The target is UPF0311 protein SAMN03080599_02061, from Eubacteriales.

Target sequence: MMLETDLIMTLKVDIGAHQIVGDTVKGHLKVIPITGGSFEGPGMKGRVIPGGADWNSLIGGKLRHVFAKYTIETDDGELISIENEGYGEDTEPKPFIRTVPRFTVREGSPYDYLRSGVFVGSLKKGDGEFVEIQIFKLR

Starting binder sequence: SDSFMDRLYEELKKDGFDDDDIVIILELFQKFMESGDERYLAMLIIFLYALNPDNAEEILEFIFAEAARRSADGDGSSSRRLH

Predicted starting complex, target first:
Amino acid sequence: MMLETDLIMTLKVDIGAHQIVGDTVKGHLKVIPITGGSFEGPGMKGRVIPGGADWNSLIGGKLRHVFAKYTIETDDGELISIENEGYGEDTEPKPFIRTVPRFTVREGSPYDYLRSGVFVGSLKKGDGEFVEIQIFKLR
Amino acid sequence: SDSFMDRLYEELKKDGFDDDDIVIILELFQKFMESGDERYLAMLIIFLYALNPDNAEEILEFIFAEAARRSADGDGSSSRRLH
């Protein structure tokens, strides 16, 4: 049986200047501010709220670890908190990073369905100061 | 969390993983075993595939085979034949 997925959203996440922390025991760390953006998917669309960031480490010169925390706001005014963590090999001109996002919403949210199931993400650096993210739900 | 984790550590070292990678593998696996939260399993799979795509499935199968043996043995450390 093939693994089946449903696309639930596509995000364009605007990023700011990299804040280089430098070499640490967990790799070469930089913090990448999230400055805005947009998202869209079946049954929802809206904006990325500025103020989050990605803690981004290059481990052993080859393995990229990402951990982003930020909030999105739907056009109907609901807030969704996102933690998006993943890994990718940093050897391609456009490294392909896979993630496992976690969503948090208020009790009673119309988006409460985001709290259950397993989601996977695919992250690519865009042609400008942004990253593109597709998030899929595993069936 | 004891001799099973030590054995898994040594097998991963033998397969060429460095200590930092092994710590991540064991932490993710332990979190999955303790919580049942499949998101930790998904992260473990992603991590193994990023590090060693050729052997990731074999390593994952090994980890779960050893966990199943430990479960069948209870908390005792007795050898049992694989099926």
């Amino acid at each position: 049986m093939m693994l089946e997925t449903d696309l639930i959203m596509t995000l364009k996440v605007d990023i700011g200047a990299h804040q280089i922390v430098g070499d640490t025991v967990k790799g070469h760390l930089k913090v990448i501010p999230i400055t805005g953006g947009s998202f869209e998917g079946p049954g929802m669309k809206g904006r990325v709220i500025p103020g989050g960031a990605d803690w981004n480490s290059l481990i052993g010169g080859k393995l990229r670890h990402v951990f982003a925390k930020y909030t999105i706001e739907t056009d109907d005014g609901e807030l969704i908190s996102i933690e998006n963590e993943g890994y990718g090999e940093d050897t391609e001109p456009k490294p392909f990073i896979r993630t496992v996002p976690r969503f948090t919403v208020r009790e009673g949210s119309p988006y409460d369905y985001l709290r259950s199931g397993v989601f996977v993400g695919s992250l690519k650096k865009g042609d400008g100061e942004f990253v593109e993210i597709q998030i899929f739900k595993l069936r | 969390s004891d001799s099973f984790m030590d054995r898994l550590y040594e097998e991963l070292k033998k397969d060429g993983f460095d200590d930092d990678d092994i710590v991540i593998i064991l932490e993710l696996f332990q979190k999955f075993m303790e919580s049942g939260d499949e998101r930790y399993l998904a992260m473990l799979i992603i991590f193994l595939y990023a590090l060693n795509p050729d052997n990731a499935e074999e390593i994952l199968e090994f980890i779960f085979a050893e966990a199943a043996r430990r479960s069948a043995d209870g908390d005792g450390s007795s050898s049992r034949r694989l099926h």

All structures and binding changes described here came from a model's predictions for each variant, and none was measured.

## Design 1: E38R and I46L

Both changes were in the binder's third helix, where E38 grazed the target's V118 and I46 packed against its R98 and T99. The double variant was predicted to bind worse, and the starting design remained the incumbent. No reliable binding pose emerged, so there were no new contacts to read. Leucine branches differently from isoleucine and may have fitted less well, but the charge reversal at 38 could equally have been responsible.

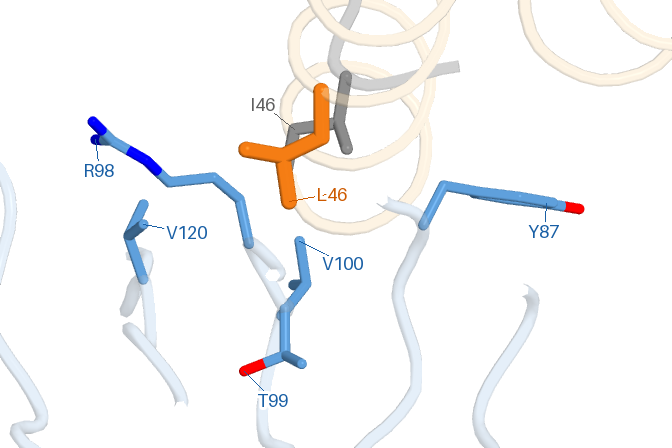
I46L near target R98, T99 and V100, with the old side chain in gray, the new one in orange and target residues in blue. The close-ups each come from a single predicted structure, whose polar contacts are dashed; the text goes by what most predictions agree on, which may be fewer bonds.

## Design 2: D37W and R39W

The binder's D37, in a loop, formed a salt bridge with target R102, while R39 on helix 3 lay against target V100 and R102. With tryptophan at both positions, predicted binding weakened. The model could not place this binder with confidence. Losing the salt bridge was one plausible cause, and crowding by two large rings was another.

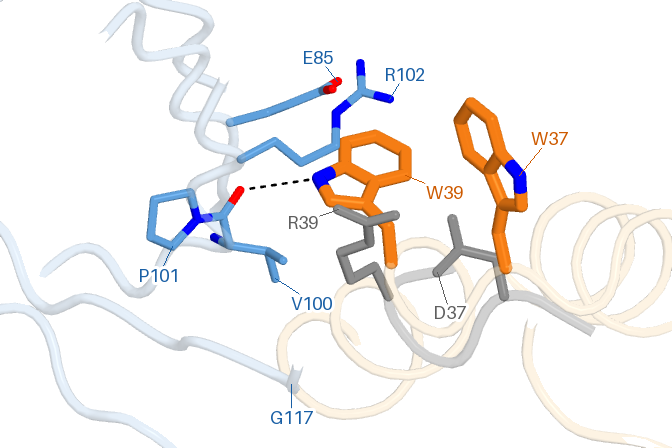
R39W and D37W beside target V100, P101 and R102.

## Design 3: D20W

D20, on the binder's second helix, made only glancing contact with target V25. For D20W, the computed call was worse binding. The pose was again uncertain, and so slight an original contact did little to explain the result.

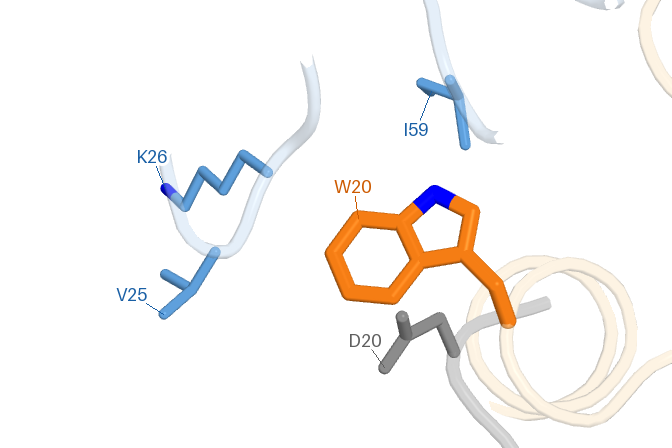
D20W with target V25, K26 and I59.

## Design 4: R39N and L51F

Binder R39 packed on target V100 and R102, which brought two positive charges close together. L51, farther along helix 3, had no consistent contact with the target. With R39N and L51F, the binder was expected to grip the target less well. Asparagine would have removed the charge repulsion along with some packing, and phenylalanine would have needed more room, but without a dependable pose neither effect could be assessed.

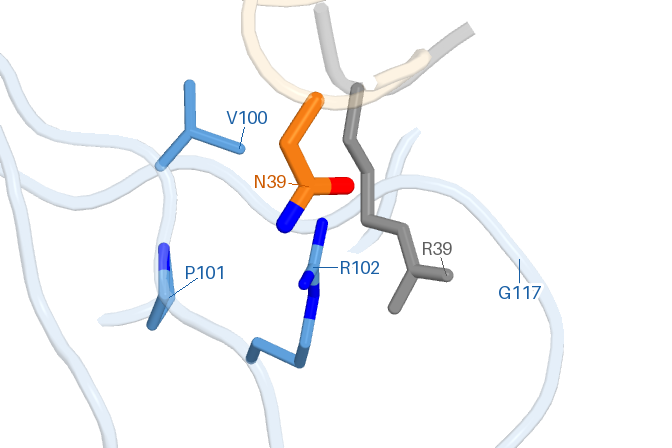
R39N near target V100, R102 and G117.

## Design 5: Y40D

Y40, on binder helix 3, only brushed the target's R102. With Y40D in place, predicted binding rose sharply, and this design became the incumbent.

D40 formed a salt bridge with R102. Elsewhere, binder A50 gained packing against target G88, and binder M43 lost its contact with G86. The likely reason for the gain was charge complementarity: a ring that made little use of the target's arginine gave way to a carboxylate that could pair with it, in a stretch where the binder also carried a positive charge at R39.

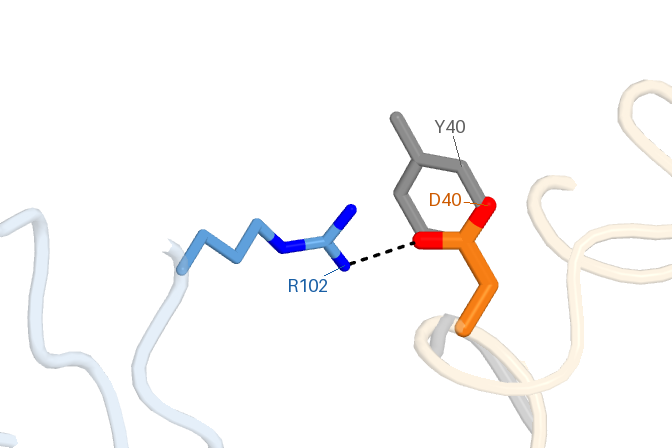
Y40D beside target R102.

## Design 6: A50V

In the incumbent, A50 on helix 3 rested against Y87 and G88 of a target strand. The computed binding outlook for A50V was positive, and the change was carried forward with Y40D.

V50 packed on G88 and reached target R98, although Y87 was no longer among its contacts in this model. Glycine has no side chain and leaves room over a sheet, so valine's two extra methyl groups probably filled space that alanine had left open.

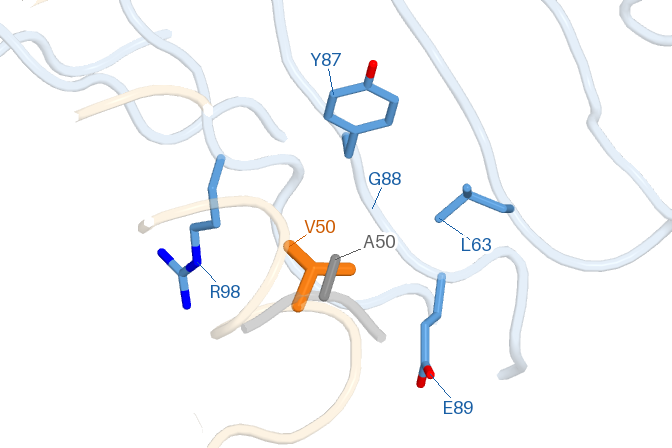
A50V among target Y87, G88 and R98.

## Design 7: S1M and M43K

S1, at the binder's N-terminus, made no lasting contact with the target, whereas M43 in helix 3 packed against target E85, Y87 and V100. This variant was predicted to bind far worse than the incumbent, and it had no well-defined pose. The changes were not separated, but M43K was the likelier culprit, since it put a charged amine where methionine had covered a largely nonpolar patch.

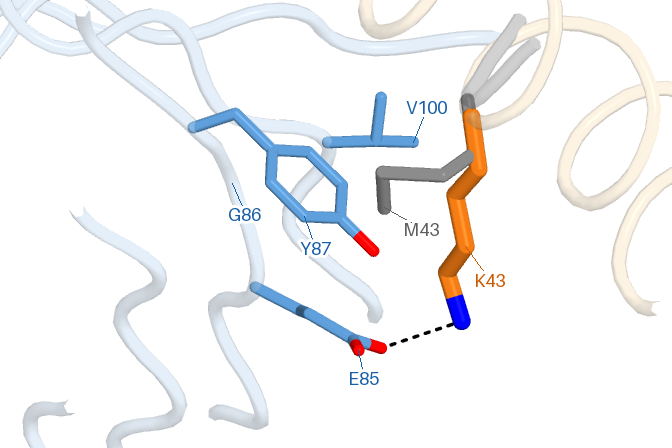
M43K with target E85, G86, Y87 and V100.

## Design 8: K31R and L51V

K31, on binder helix 2, had no persistent target contact, and L51 lightly touched target L63 and E89. With K31R and L51V, modelled binding improved, and both changes joined Y40D and A50V in the new incumbent.

R31 formed a salt bridge with target E85, though it also came near the positive charge of R102. V51 skimmed the same two residues as the leucine had, and binder M43 regained its packing on G86. Arginine's longer reach and broad charged group offered an attractive explanation, but neither change was tested alone, so the gain belonged to the pair.

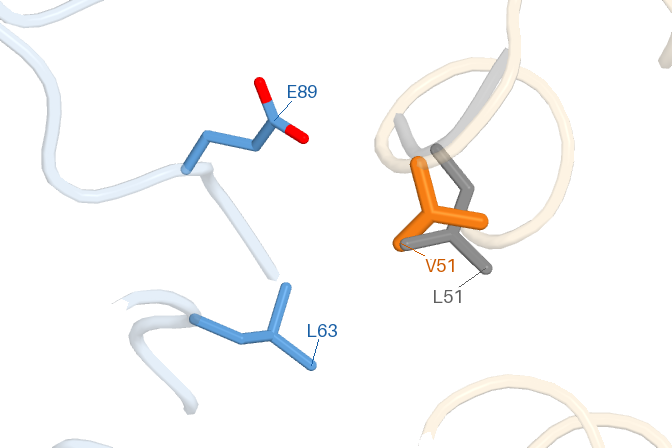
L51V near target L63 and E89.

## Design 9: D18E and I24N

The binder's loop residue D18 made a salt bridge with target K62, and I24 on helix 2 packed against target Y87. For D18E with I24N, the prediction was weaker binding, so the incumbent stayed.

E18 kept the salt bridge, but N24 had no stable contact with the target. Binder V51 picked up packing on L63, while V50 lost R98. Because the charge pair survived, the likelier cost was exchanging a well-fitted hydrophobic side chain for a small polar one next to the tyrosine ring.

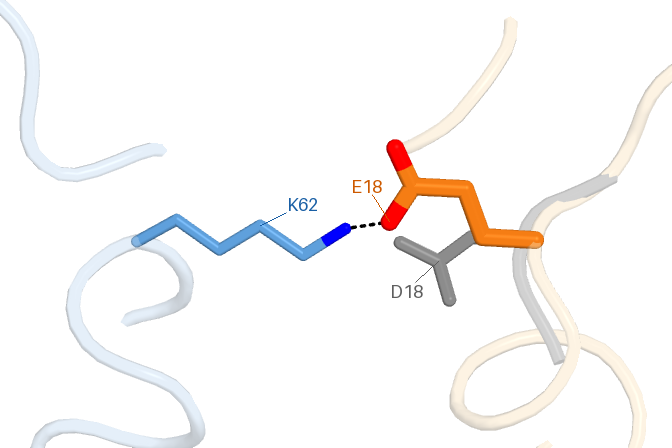
D18E beside target K62.

## Design 10: M43R

Binder M43 now lay across target E85, G86, Y87 and V100. With M43R, the binder's predicted grip on the target was much poorer.

R43 still packed on E85 and V100, and it even added a salt bridge to E85 and a hydrogen bond to the V100 backbone. However, it gave up G86 and Y87. The binder's D40 also lost its salt bridge to R102, V50 lost contact with Y87, and R31 no longer sat near R102. The new polar bonds apparently could not pay for the disturbed packing and charge pairing. Together with the lysine variant, this suggested that position 43 was a poor place for a positive charge, even with a glutamate in reach.

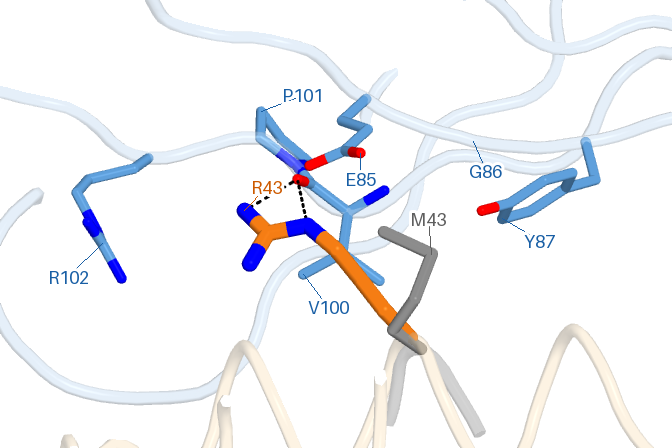
M43R among target E85, Y87, V100 and R102.

## Design 11: E38L and R39S

Binder E38 just reached target V118, and R39 packed on V100 and R102. With E38L and R39S in place, computed binding stayed about level, and neither change was kept.

L38 touched V118 no more firmly than the glutamate had. S39 made only faint contacts with V100, R102, G117 and V118, and binder R31 was no longer close to R102. The leucine seemed to find little to pack against, while lost packing at 39 may have been offset by reduced repulsion.

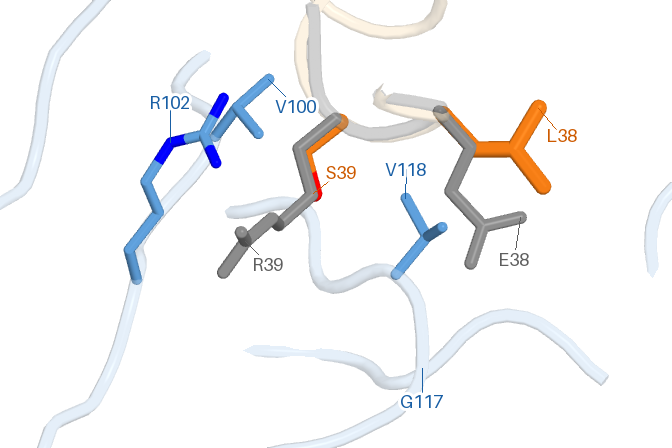
R39S and E38L near target V100, R102 and V118.

## Design 12: A42V and F47T

On binder helix 3, A42 packed against target V100, and F47 against L63 and Y87. The predicted binding outlook for A42V with F47T was neutral, which left the incumbent in place.

V42 packed on target L138 instead of V100, and T47 kept only Y87. Binder R39 gained contact with V118 and V51 with L63, while M43 lost Y87 and V50 lost both Y87 and R98. The helix appeared to have settled differently, with gains balancing losses. The pairing left open whether either change would have been neutral alone.

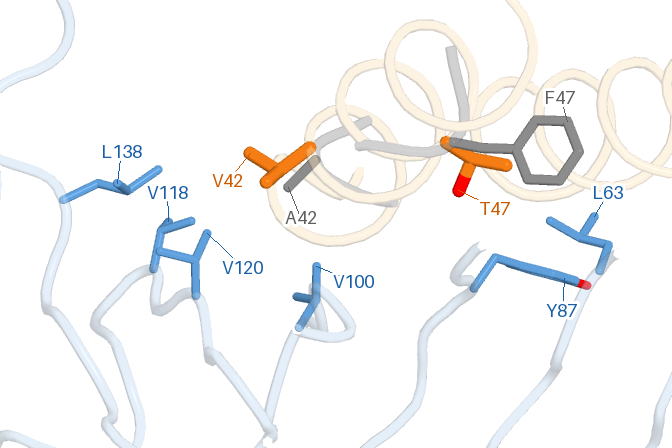
A42V and F47T with target L63, Y87, V100 and L138.

## Design 13: F64V

F64, in the binder's fourth helix, had no regular contact with the target. The F64V variant was predicted to bind about as well as the incumbent and was not adopted. V64 also stayed out of the interface, which probably explained why the smaller side chain mattered so little.

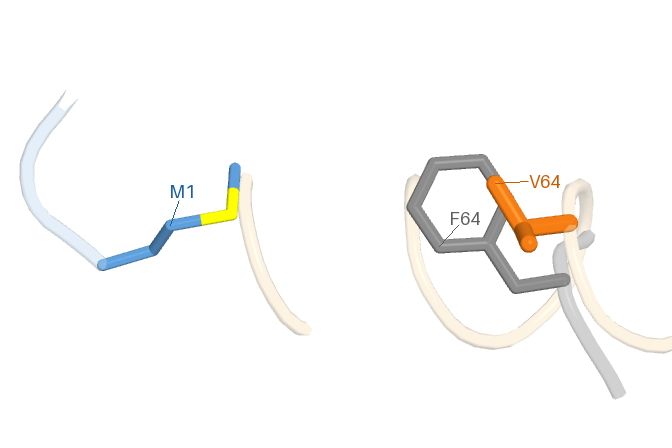
F64V with the target's M1.

## Design 14: R39S

This time only binder R39 changed, the residue that packed on target V100 and the like-charged R102. With R39S alone, predicted binding held steady, and the incumbent kept its arginine.

As in design 11, serine lightly touched V100, R102, G117 and V118, and binder R31 was no longer near R102. The arginine's packing and repulsion may roughly have cancelled. In this background it was dispensable, which suggested that the earlier declines with R39W and R39N owed more to the incoming residues or their partner changes than to its loss.

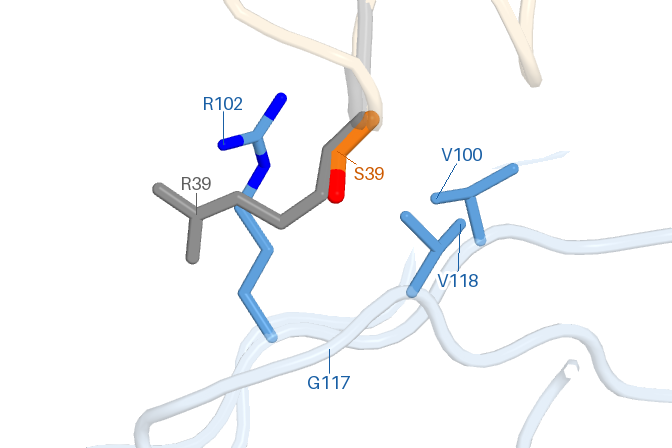
R39S beside target V100, R102, G117 and V118.

## Design 15: N55H

N55 sat in a binder loop without any sustained target contact. For N55H, the model's call was no real difference in binding, and the change was dropped. H55 found no partner either, presumably because this position was too far from the target.

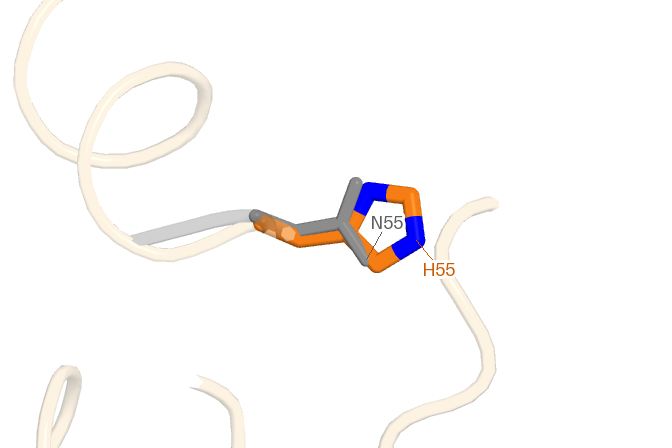
N55H, with no target residue close enough to be drawn.

## Design 16: I24W

I24, on binder helix 2, packed against target Y87. With I24W, the binder was predicted to grip the target far worse.

W24 packed on target I59 instead of Y87, and binder M43 lost its contact with G86. The indole was probably too large for the space that isoleucine occupied. Both asparagine and tryptophan had lost Y87 in designs that fared worse, pointing to a need for the right size as well as hydrophobicity.

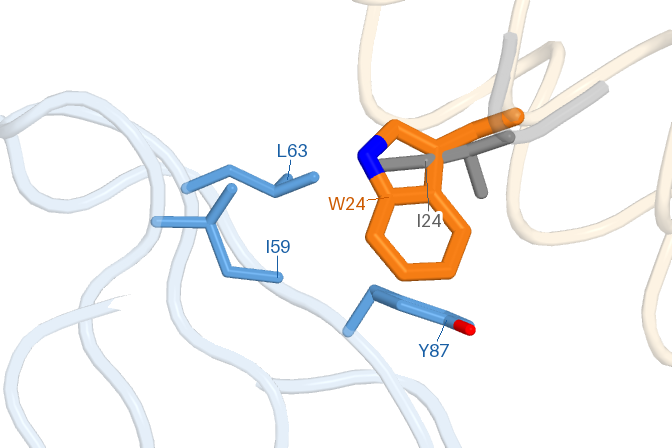
I24W among target I59, L63 and Y87.

## The final design and what the target favored

The best design overall was design 8, carrying K31R, Y40D, A50V and L51V. It had a confidently modelled interface and was predicted to bind far better than the start.

Final binder sequence: SDSFMDRLYEELKKDGFDDDDIVIILELFQRFMESGDERDLAMLIIFLYVVNPDNAEEILEFIFAEAARRSADGDGSSSRRLH

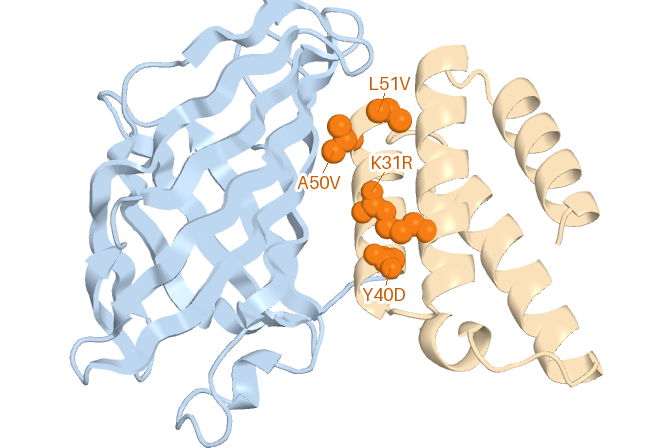
The final complex, with the target in pale blue, the binder in pale orange and the side chains that differ from the start as orange spheres.

The predictions favored nonpolar packing across the target's strands. On binder helix 3, methionine at 43 covered E85 through Y87 and V100, and valine at 50 did better than alanine over G88 and R98. A compact hydrophobic residue at 24 suited Y87. Binder A42, I46 and F47 completed the packing, although none was tested alone and 42 and 47 tolerated a joint change.

Around that patch, the predictions favored complementary charges, most clearly aspartate at binder position 40 for target R102. Binder D37 also paired with R102, D18 and D21 with K62, and R31 with E85, though their separate contributions were not established. The substitutions at 39, 55 and 64 tested alone made little difference. The things to avoid, by these predictions, were a positive charge at 43, tryptophan at 20 or 24, and probably a polar residue at 24, as well as any new salt bridge that came at the cost of the central packing.